Substitutions in a minibinder against SixA

The target is phosphohistidine phosphatase SixA from a Nitrospirales bacterium.

Target sequence: MQLYLMRHGEAEPELTNEKRPLSETGRNDIQRVAAFVRANIAVKVDTVFHSGKTRARETAEIIFSAVTSSMLMQIDKHLSPNADPEIWKDRLVGERENLMLVGHLPHLNRLGALLVCADALQTVVNFSTGTLVCLESHDSESWVVRWVITPEFLKRQMMGHAE

Starting binder sequence: SAKEILKQYRKELKGIKDVKDLKNFINDLLEEAMDLKKAGELDGEEKEEFIELFREAFAEYLEKGDKEAEEILKKIEERIRQ

In silico complex, binder last:
Amino acid sequence: MQLYLMRHGEAEPELTNEKRPLSETGRNDIQRVAAFVRANIAVKVDTVFHSGKTRARETAEIIFSAVTSSMLMQIDKHLSPNADPEIWKDRLVGERENLMLVGHLPHLNRLGALLVCADALQTVVNFSTGTLVCLESHDSESWVVRWVITPEFLKRQMMGHAE
Amino acid sequence: SAKEILKQYRKELKGIKDVKDLKNFINDLLEEAMDLKKAGELDGEEKEEFIELFREAFAEYLEKGDKEAEEILKKIEERIRQ
């Protein structure tokens, strides 16, 4: 199965807006990732989950338009910034469907390291805002990183489809 | 819990390499502190532990006498202590 991990886009500061919606930059970054995915990668999942925080929901809404999903987006509180990564690790045991998880740091770092290194204290991916990671497993126990897409890498192309 | 959140964020702070990630860290940490406070799950000692972590995050700017950083940190401290 393939597991897609995505960190939310840049959000408004807490002191400015406590709901912390995506900033203009954050929204543009996610739209750029979504356009790239739509044009170049056939992402097919059963479900897209997000934490329920505004910045994660708005990120999920944008990327959802670029993927094929069997189910509507769902909220899972265990994708919150400080959720226990063992919960999603255990949820993935025996999972055969592809899934997308839209979440936060430090949780995504810990979950990625737990799956790939069997040690949540390691670091395997630099999850800048808007980063999309594809992990793969055939047995739910051994995980590898297939690829990493960042808004910064795509921004350097400057030849995006908006032109 | 507050103690678990502080432990996780202290680890994250060590890995921050640029200003953009630091700003995201500050805002994520403040949101967590405010969520715990609203839920009645943040006692006085824990409030001071969050404030200490914010001071660590701003340490380089405070050492340089950055007045904007000092003002932002003061606002954070006031919001947490209220």

All structures and binding effects described here are predicted by computation, not measured.

Does p.Tyr9His + p.Glu31Arg + p.Arg79Leu compromise predicted binding? In the starting binder, Tyr9 rests on target Asn82 and Pro106, Glu31 forms salt bridges with target Arg20, Lys53 and Arg55, and Arg79 grazes target Glu14 and Leu15.

Result: Yes, severely. No reliable pose emerges. Placing arginine among positive charges is a plausible cause, though no substitution is isolated.

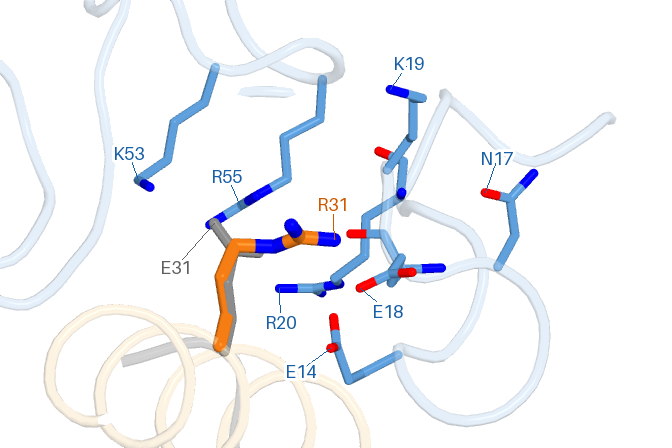
The p.Glu31Arg site, overlaid on the earlier pose near target Arg20, Lys53 and Arg55, with the old side chain gray, the new one orange and target residues blue. Here and below, any dashes link polar atoms that lie close in one sampled model; the discussion ignores those that don't recur across predictions.

Good or bad for predicted binding: p.Glu31Val? Binder Glu31, in helix 2, pairs with those basic residues but also sits near the like-charged target Glu14.

Result: Very bad, again without a dependable pose. Valine's branched, nonpolar side chain probably leaves these charged neighbors without a polar partner.

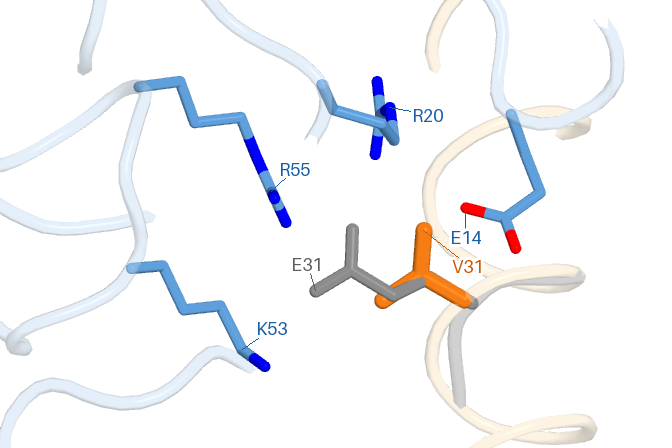
The p.Glu31Val site, overlaid on the earlier pose near target Glu14, Arg20, Lys53 and Arg55.

Is p.Asn24Gln expected to weaken or strengthen the grip? Binder Asn24, in helix 2, only brushes target Arg7, Arg20 and Thr129.

Result: It greatly strengthens the predicted grip, and this variant becomes the running best. Gln24 packs against target Glu10 and Thr129 and hydrogen-bonds to the Ala11 backbone, probably because the extra methylene brings its amide within reach. Binder Asp28 gains a salt bridge to target Arg7, while binder Glu31 stops packing against target Lys53.

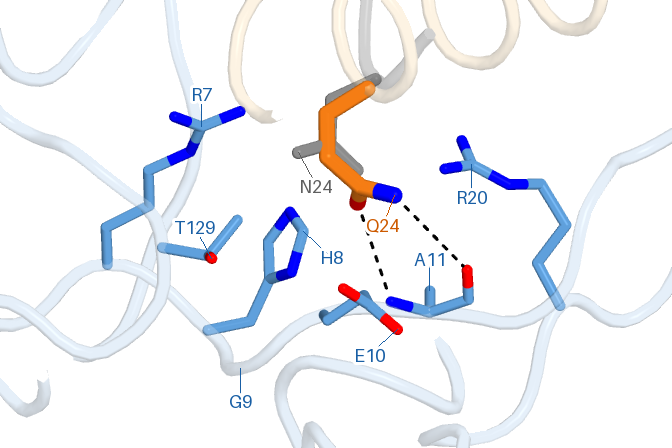
The p.Asn24Gln site with target Glu10, Ala11 and Thr129.

Does p.Asp21Gln leave the target more firmly bound in the model? Binder Asp21, in helix 2, lies against target Ser128.

Result: No, less firmly. Gln21 keeps that contact and adds hydrogen bonds to target Arg7 and Thr129, so the contacts do not explain the decline.

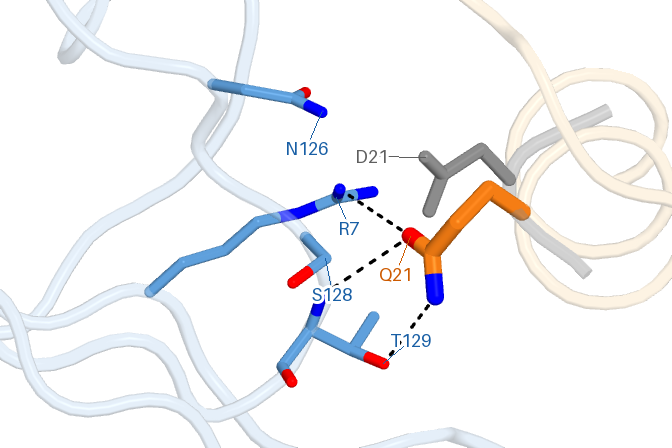
The p.Asp21Gln site with target Arg7, Ser128 and Thr129.

How does the p.Lys11Tyr variant bind compared with the running best? Binder Lys11, in helix 1, leans on target Leu121.

Result: It is predicted to bind more weakly. Tyr11 still packs on target Leu121 and hydrogen-bonds to its backbone. A rigid, uncharged ring may suit this loop less than a flexible cation does.

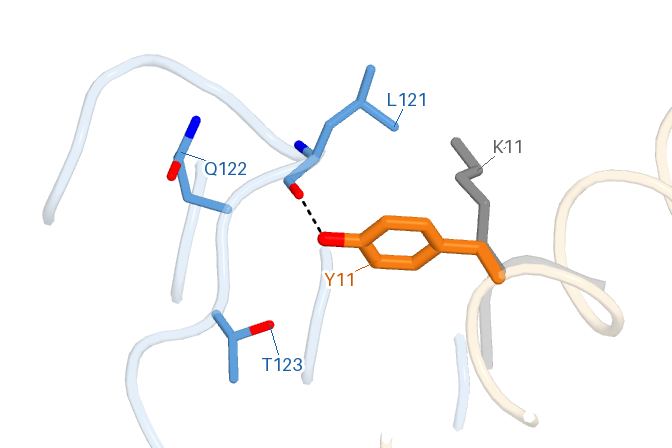
The p.Lys11Tyr site with target Leu121, Gln122 and Thr123.

Does p.Lys20Phe compromise predicted binding? Binder Lys20, in helix 2, makes glancing contact with target Glu10 and Glu152.

Result: Yes, badly. Phe20 merely skims target Glu10. Losing a positive charge near acidic residues may matter more than the sparse contacts suggest.

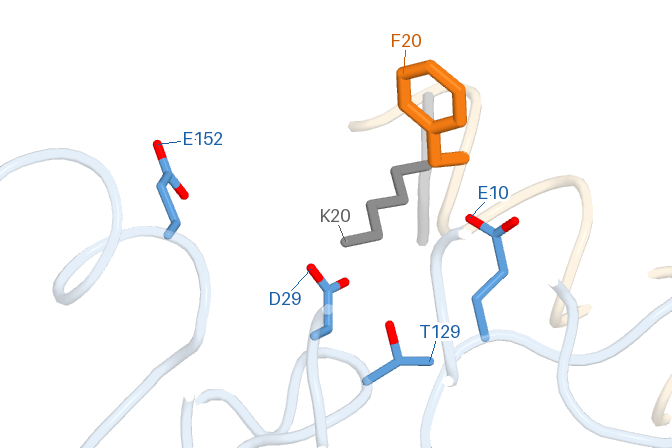
The p.Lys20Phe site with target Glu10, Asp29 and Glu152.

Good or bad for predicted binding: p.Asn27Asp? Binder Asn27, in helix 2, packs on target Pro13 and hydrogen-bonds to the Glu14 backbone.

Result: Neither, so the running best stands. Asp27 keeps both interactions and adds packing on target Glu14. Shape and a hydrogen-bond acceptor seem to matter more here than charge.

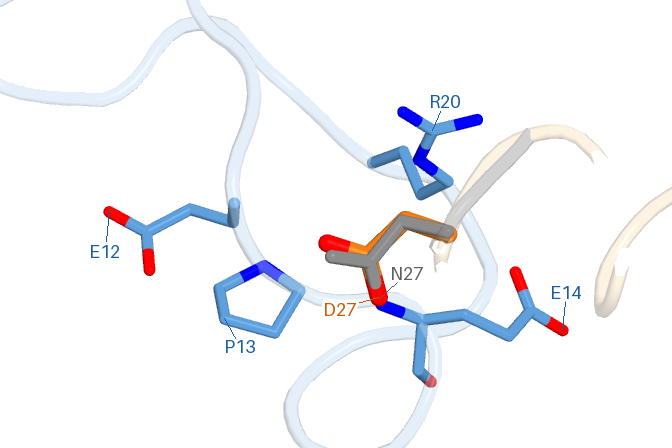
The p.Asn27Asp site with target Pro13, Glu14 and Arg20.

Would p.Gln24Arg weaken or strengthen the modelled grip? Binder Gln24 contacts target Glu10, Ala11 and Thr129.

Result: It weakens it sharply. Arg24 packs on target Leu105 and lies near the like-charged Arg7. The pose shifts, and helix 1 loses packing on target Pro106, Arg110 and Leu121. Repulsion and extra length probably displace the binder.

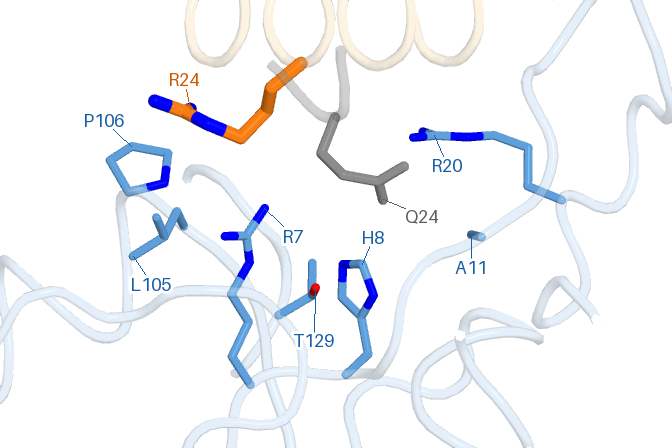
The p.Gln24Arg site with target Arg7, Leu105 and Thr129.

Does p.Glu31Asp + p.Ile76Ala give a firmer predicted hold? Binder Glu31 bridges to target Arg20, Lys53 and Arg55, while binder Ile76, in helix 4, grazes target Leu15.

Result: No, a far looser one. Asp31 bridges only to target Arg55 and remains near Glu14, and Ala76 has no steady contact. Binder Arg79 gains a salt bridge to target Glu14, but binder Lys38 loses its bridge to target Glu18. The shorter acid may retain repulsion with less compensation, though trimming Ile76 could also be responsible.

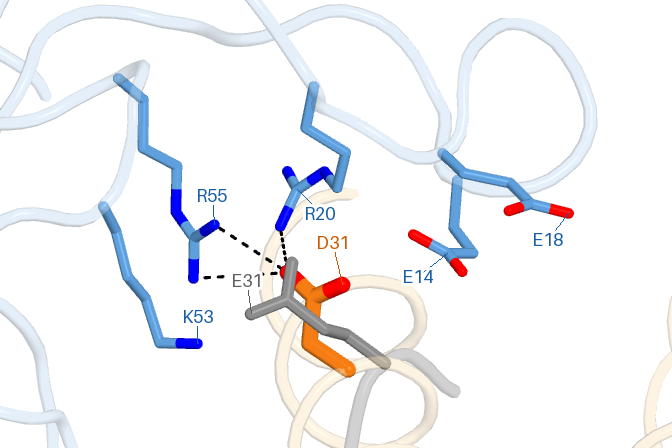
The p.Glu31Asp site with target Glu14, Arg20, Lys53 and Arg55.

How does the p.Lys11Arg variant compare with the running best? Binder Lys11 packs against target Leu121.

Result: Predicted binding is about the same, and lysine stays. Arg11 makes the same contact, as might be expected of another long cation.

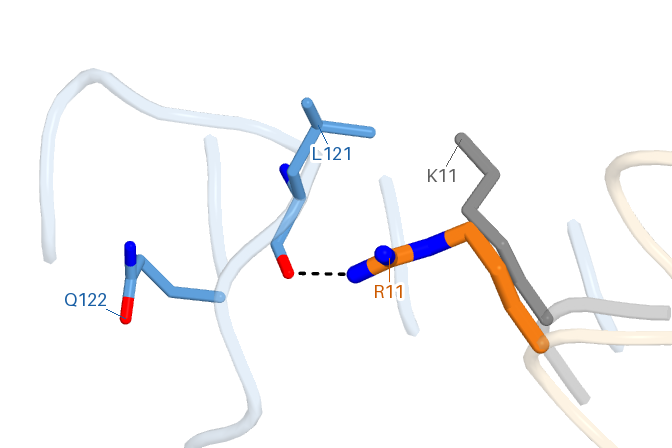
The p.Lys11Arg site with target Leu121 and Gln122.

Does p.Lys23Arg compromise predicted binding? Binder Lys23, in helix 2, has no steady contact with the target.

Result: No, binding is intact but no better, so lysine stays. Arg23 also makes no lasting contact.

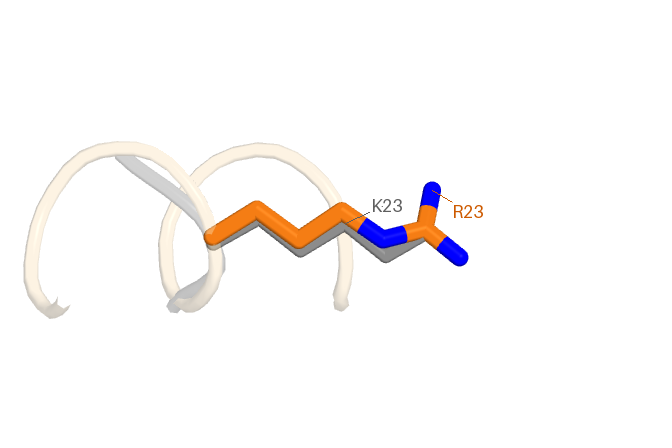
The p.Lys23Arg site, with no target residue close enough to draw.

Good or bad for predicted binding: p.Gln8Asn + p.Glu12Ile? In helix 1, binder Gln8 packs on target Pro106 and Arg110, while binder Glu12 packs on target Pro106 and hydrogen-bonds to Asn109.

Result: Good, and this variant becomes the running best. Asn8 keeps the Pro106 contact, and Ile12 packs on target Leu105 and Pro106. Binder Lys11 trades packing on target Leu121 for a hydrogen bond to the Gln122 backbone, and binder Arg79 settles against target Leu15. Covering a nonpolar patch with isoleucine plausibly helps, but neither substitution is tested alone.

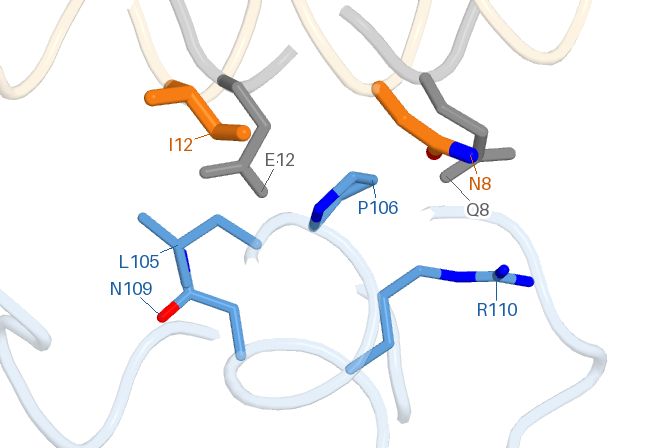
The p.Gln8Asn and p.Glu12Ile sites with target Leu105, Pro106, Asn109 and Arg110.

In this new background, does p.Lys23Arg weaken or strengthen the predicted grip? Binder Lys23 still has no stable target partner.

Result: Neither, and lysine is retained. Arg23 again finds no partner, probably because this position lies outside the interface.

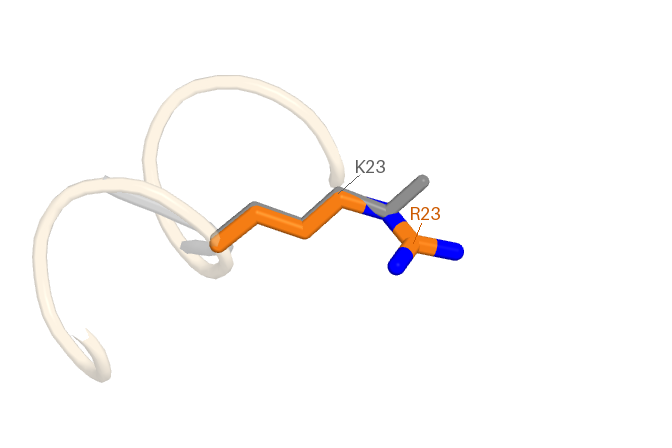
The p.Lys23Arg site, with no target residue within drawing range.

Is the target expected to be held more firmly with p.Lys11Asn + p.Asp21Thr + p.Glu31Gln? Binder Lys11 hydrogen-bonds to the backbone of target Leu121 and Gln122, binder Asp21 brushes target Ser128, and binder Glu31 has its salt bridges.

Result: No, much less firmly. Asn11 and Thr21 lose steady contact, and Gln31 only packs on target Arg20. Binder Gln24 and Asn27 lose their hydrogen bonds to the target backbone, and binder Lys20 loses a salt bridge to target Asp29. The damage is widespread and cannot be assigned to one substitution.

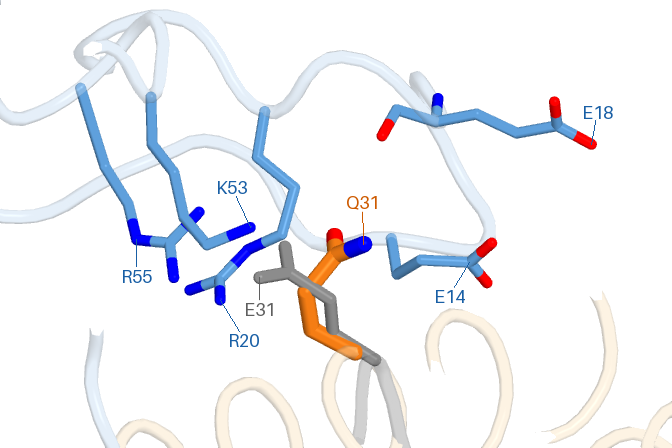
The p.Glu31Gln site with target Glu14, Arg20, Lys53 and Arg55.

How does the p.Gln24Glu + p.Glu31Arg + p.Glu32Ala variant compare with the running best? Binder Gln24 contacts target Glu10, Ala11 and Thr129, binder Glu31 faces the basic cluster, and binder Glu32 hydrogen-bonds to target Asn82.

Result: It is predicted to bind far more weakly. Glu24 keeps the Ala11 hydrogen bond and bridges to target Arg20, Arg31 pairs with target Glu14, and Ala32 hardly reaches target Asn82. Binder Asp28 gains a bridge to target Arg55, while binder Lys38 loses its bridge to target Glu18. The new pairs may not repay the lost ones or the cost of arginine beside the basic cluster.

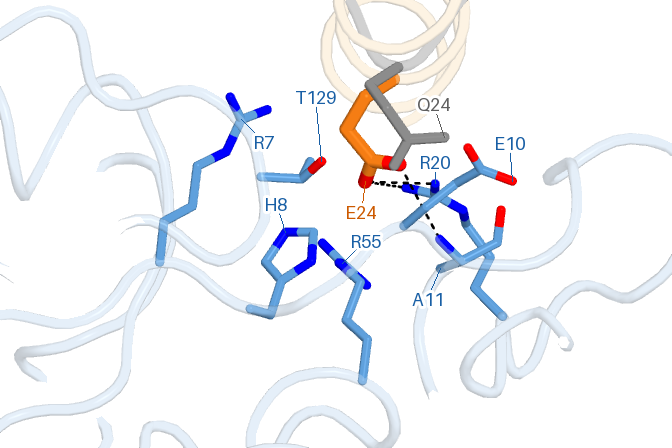
The p.Gln24Glu site with target Glu10, Ala11, Arg20 and Thr129.

Does p.Asp28Pro compromise predicted binding? Binder Asp28, within helix 2, forms salt bridges with target Arg7 and Arg20.

Result: Yes, drastically, leaving no trustworthy pose. Proline removes the charge and probably distorts the helix that carries much of the interface.

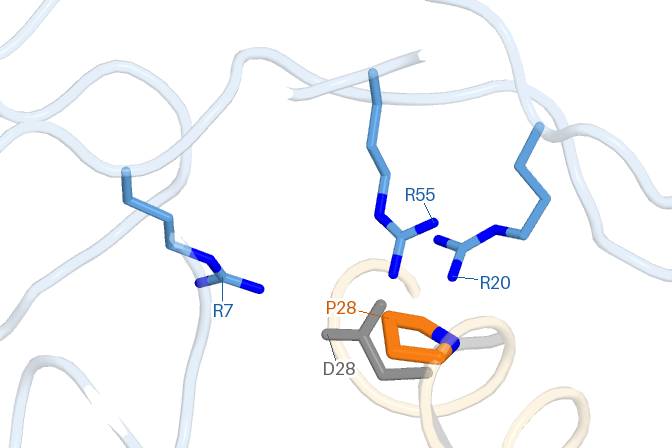
The p.Asp28Pro site, overlaid on the earlier pose near target Arg7, Arg20 and Arg55.

Good or bad for predicted binding: p.Asn27Asp + p.Glu31Ser + p.Ile72Leu? Binder Asn27 contacts target Pro13, Glu14 and Arg20. Binder Glu31 bridges to the basic cluster beside target Glu14, and binder Ile72, in helix 4, grazes target Leu15.

Result: Good, making this variant the running best. Asp27 and Leu72 keep their predecessors' contacts, Ser31 hydrogen-bonds to target Glu14 and Arg20, and binder Tyr9 gains a hydrogen bond to target Asn82. A small hydroxyl may satisfy both charges while removing the repulsion from Glu14, although serine is not tested alone.

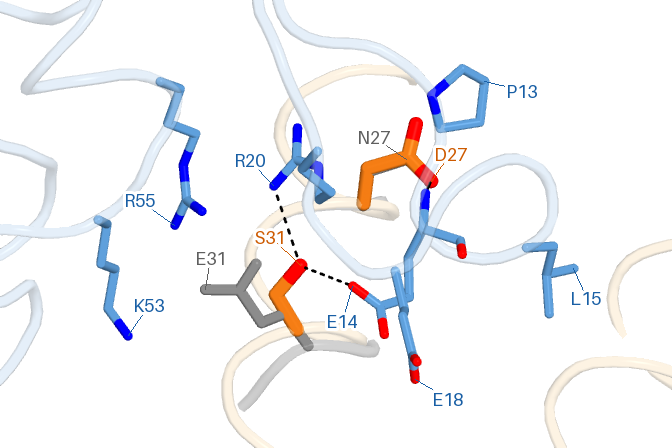
The p.Glu31Ser and p.Asn27Asp sites with target Pro13, Glu14 and Arg20.

Does p.Lys11Arg + p.Asp27Asn weaken or strengthen the modelled grip? Binder Lys11 bonds to the backbone of target Leu121 and Gln122, and binder Asp27 contacts target Pro13, Glu14 and Arg20.

Result: Neither, so the running best stands. Arg11 packs on target Leu121 instead, and Asn27 keeps the same contacts. This suggests that the preceding gain owes little to Asp27.

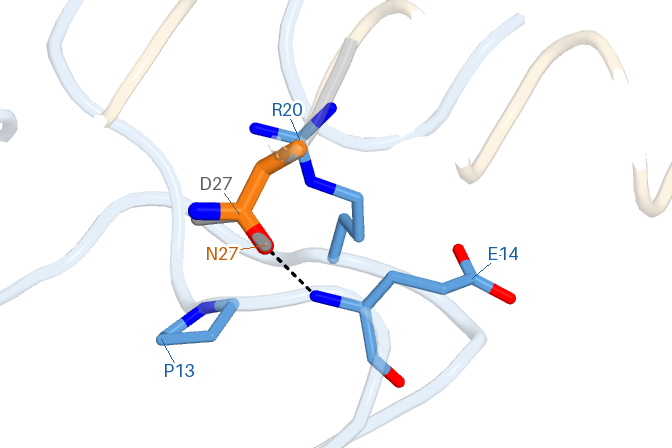
The p.Asp27Asn site with target Pro13, Glu14 and Arg20.

The overall best design carries p.Gln8Asn + p.Glu12Ile + p.Asn24Gln + p.Asn27Asp + p.Glu31Ser + p.Ile72Leu. It is predicted to bind far better than the starting design, with a confidently modelled interface.

Final binder sequence: SAKEILKNYRKILKGIKDVKDLKQFIDDLLSEAMDLKKAGELDGEEKEEFIELFREAFAEYLEKGDKEAEELLKKIEERIRQ

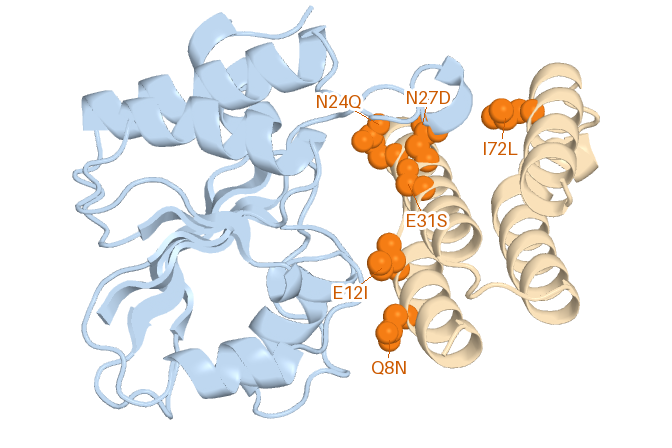
The final complex, with the target pale blue, the binder pale orange and side chains that differ from the start as orange spheres.

The predictions favor a binder that engages SixA through helices 1 and 2. On helix 2, they favor glutamine at 24 to reach the target Ala11 backbone, asparagine or aspartate at 27 against target Pro13 and Glu14, and aspartate at 28 facing target Arg7 and Arg20. Position 31 accommodates glutamate, but the best design has serine linking target Glu14 and Arg20. Binder Leu30 and Met34 add packing, while binder Glu32, Asp35 and Lys38 pair with target Asn82, Lys53 and Glu18, respectively.

On helix 1, the favored arrangement has Ile5 and Tyr9 at target Asn82, Asn8 and nonpolar Ile12 around target Pro106, and lysine or arginine at 11 beside target Leu121. The predictions argue against arginine at 24, valine at 31, proline at 28, glutamine at 21, and aromatic rings at 11 or 20. Arginine, aspartate and glutamine at 31 also fare poorly, though they appear only alongside other substitutions.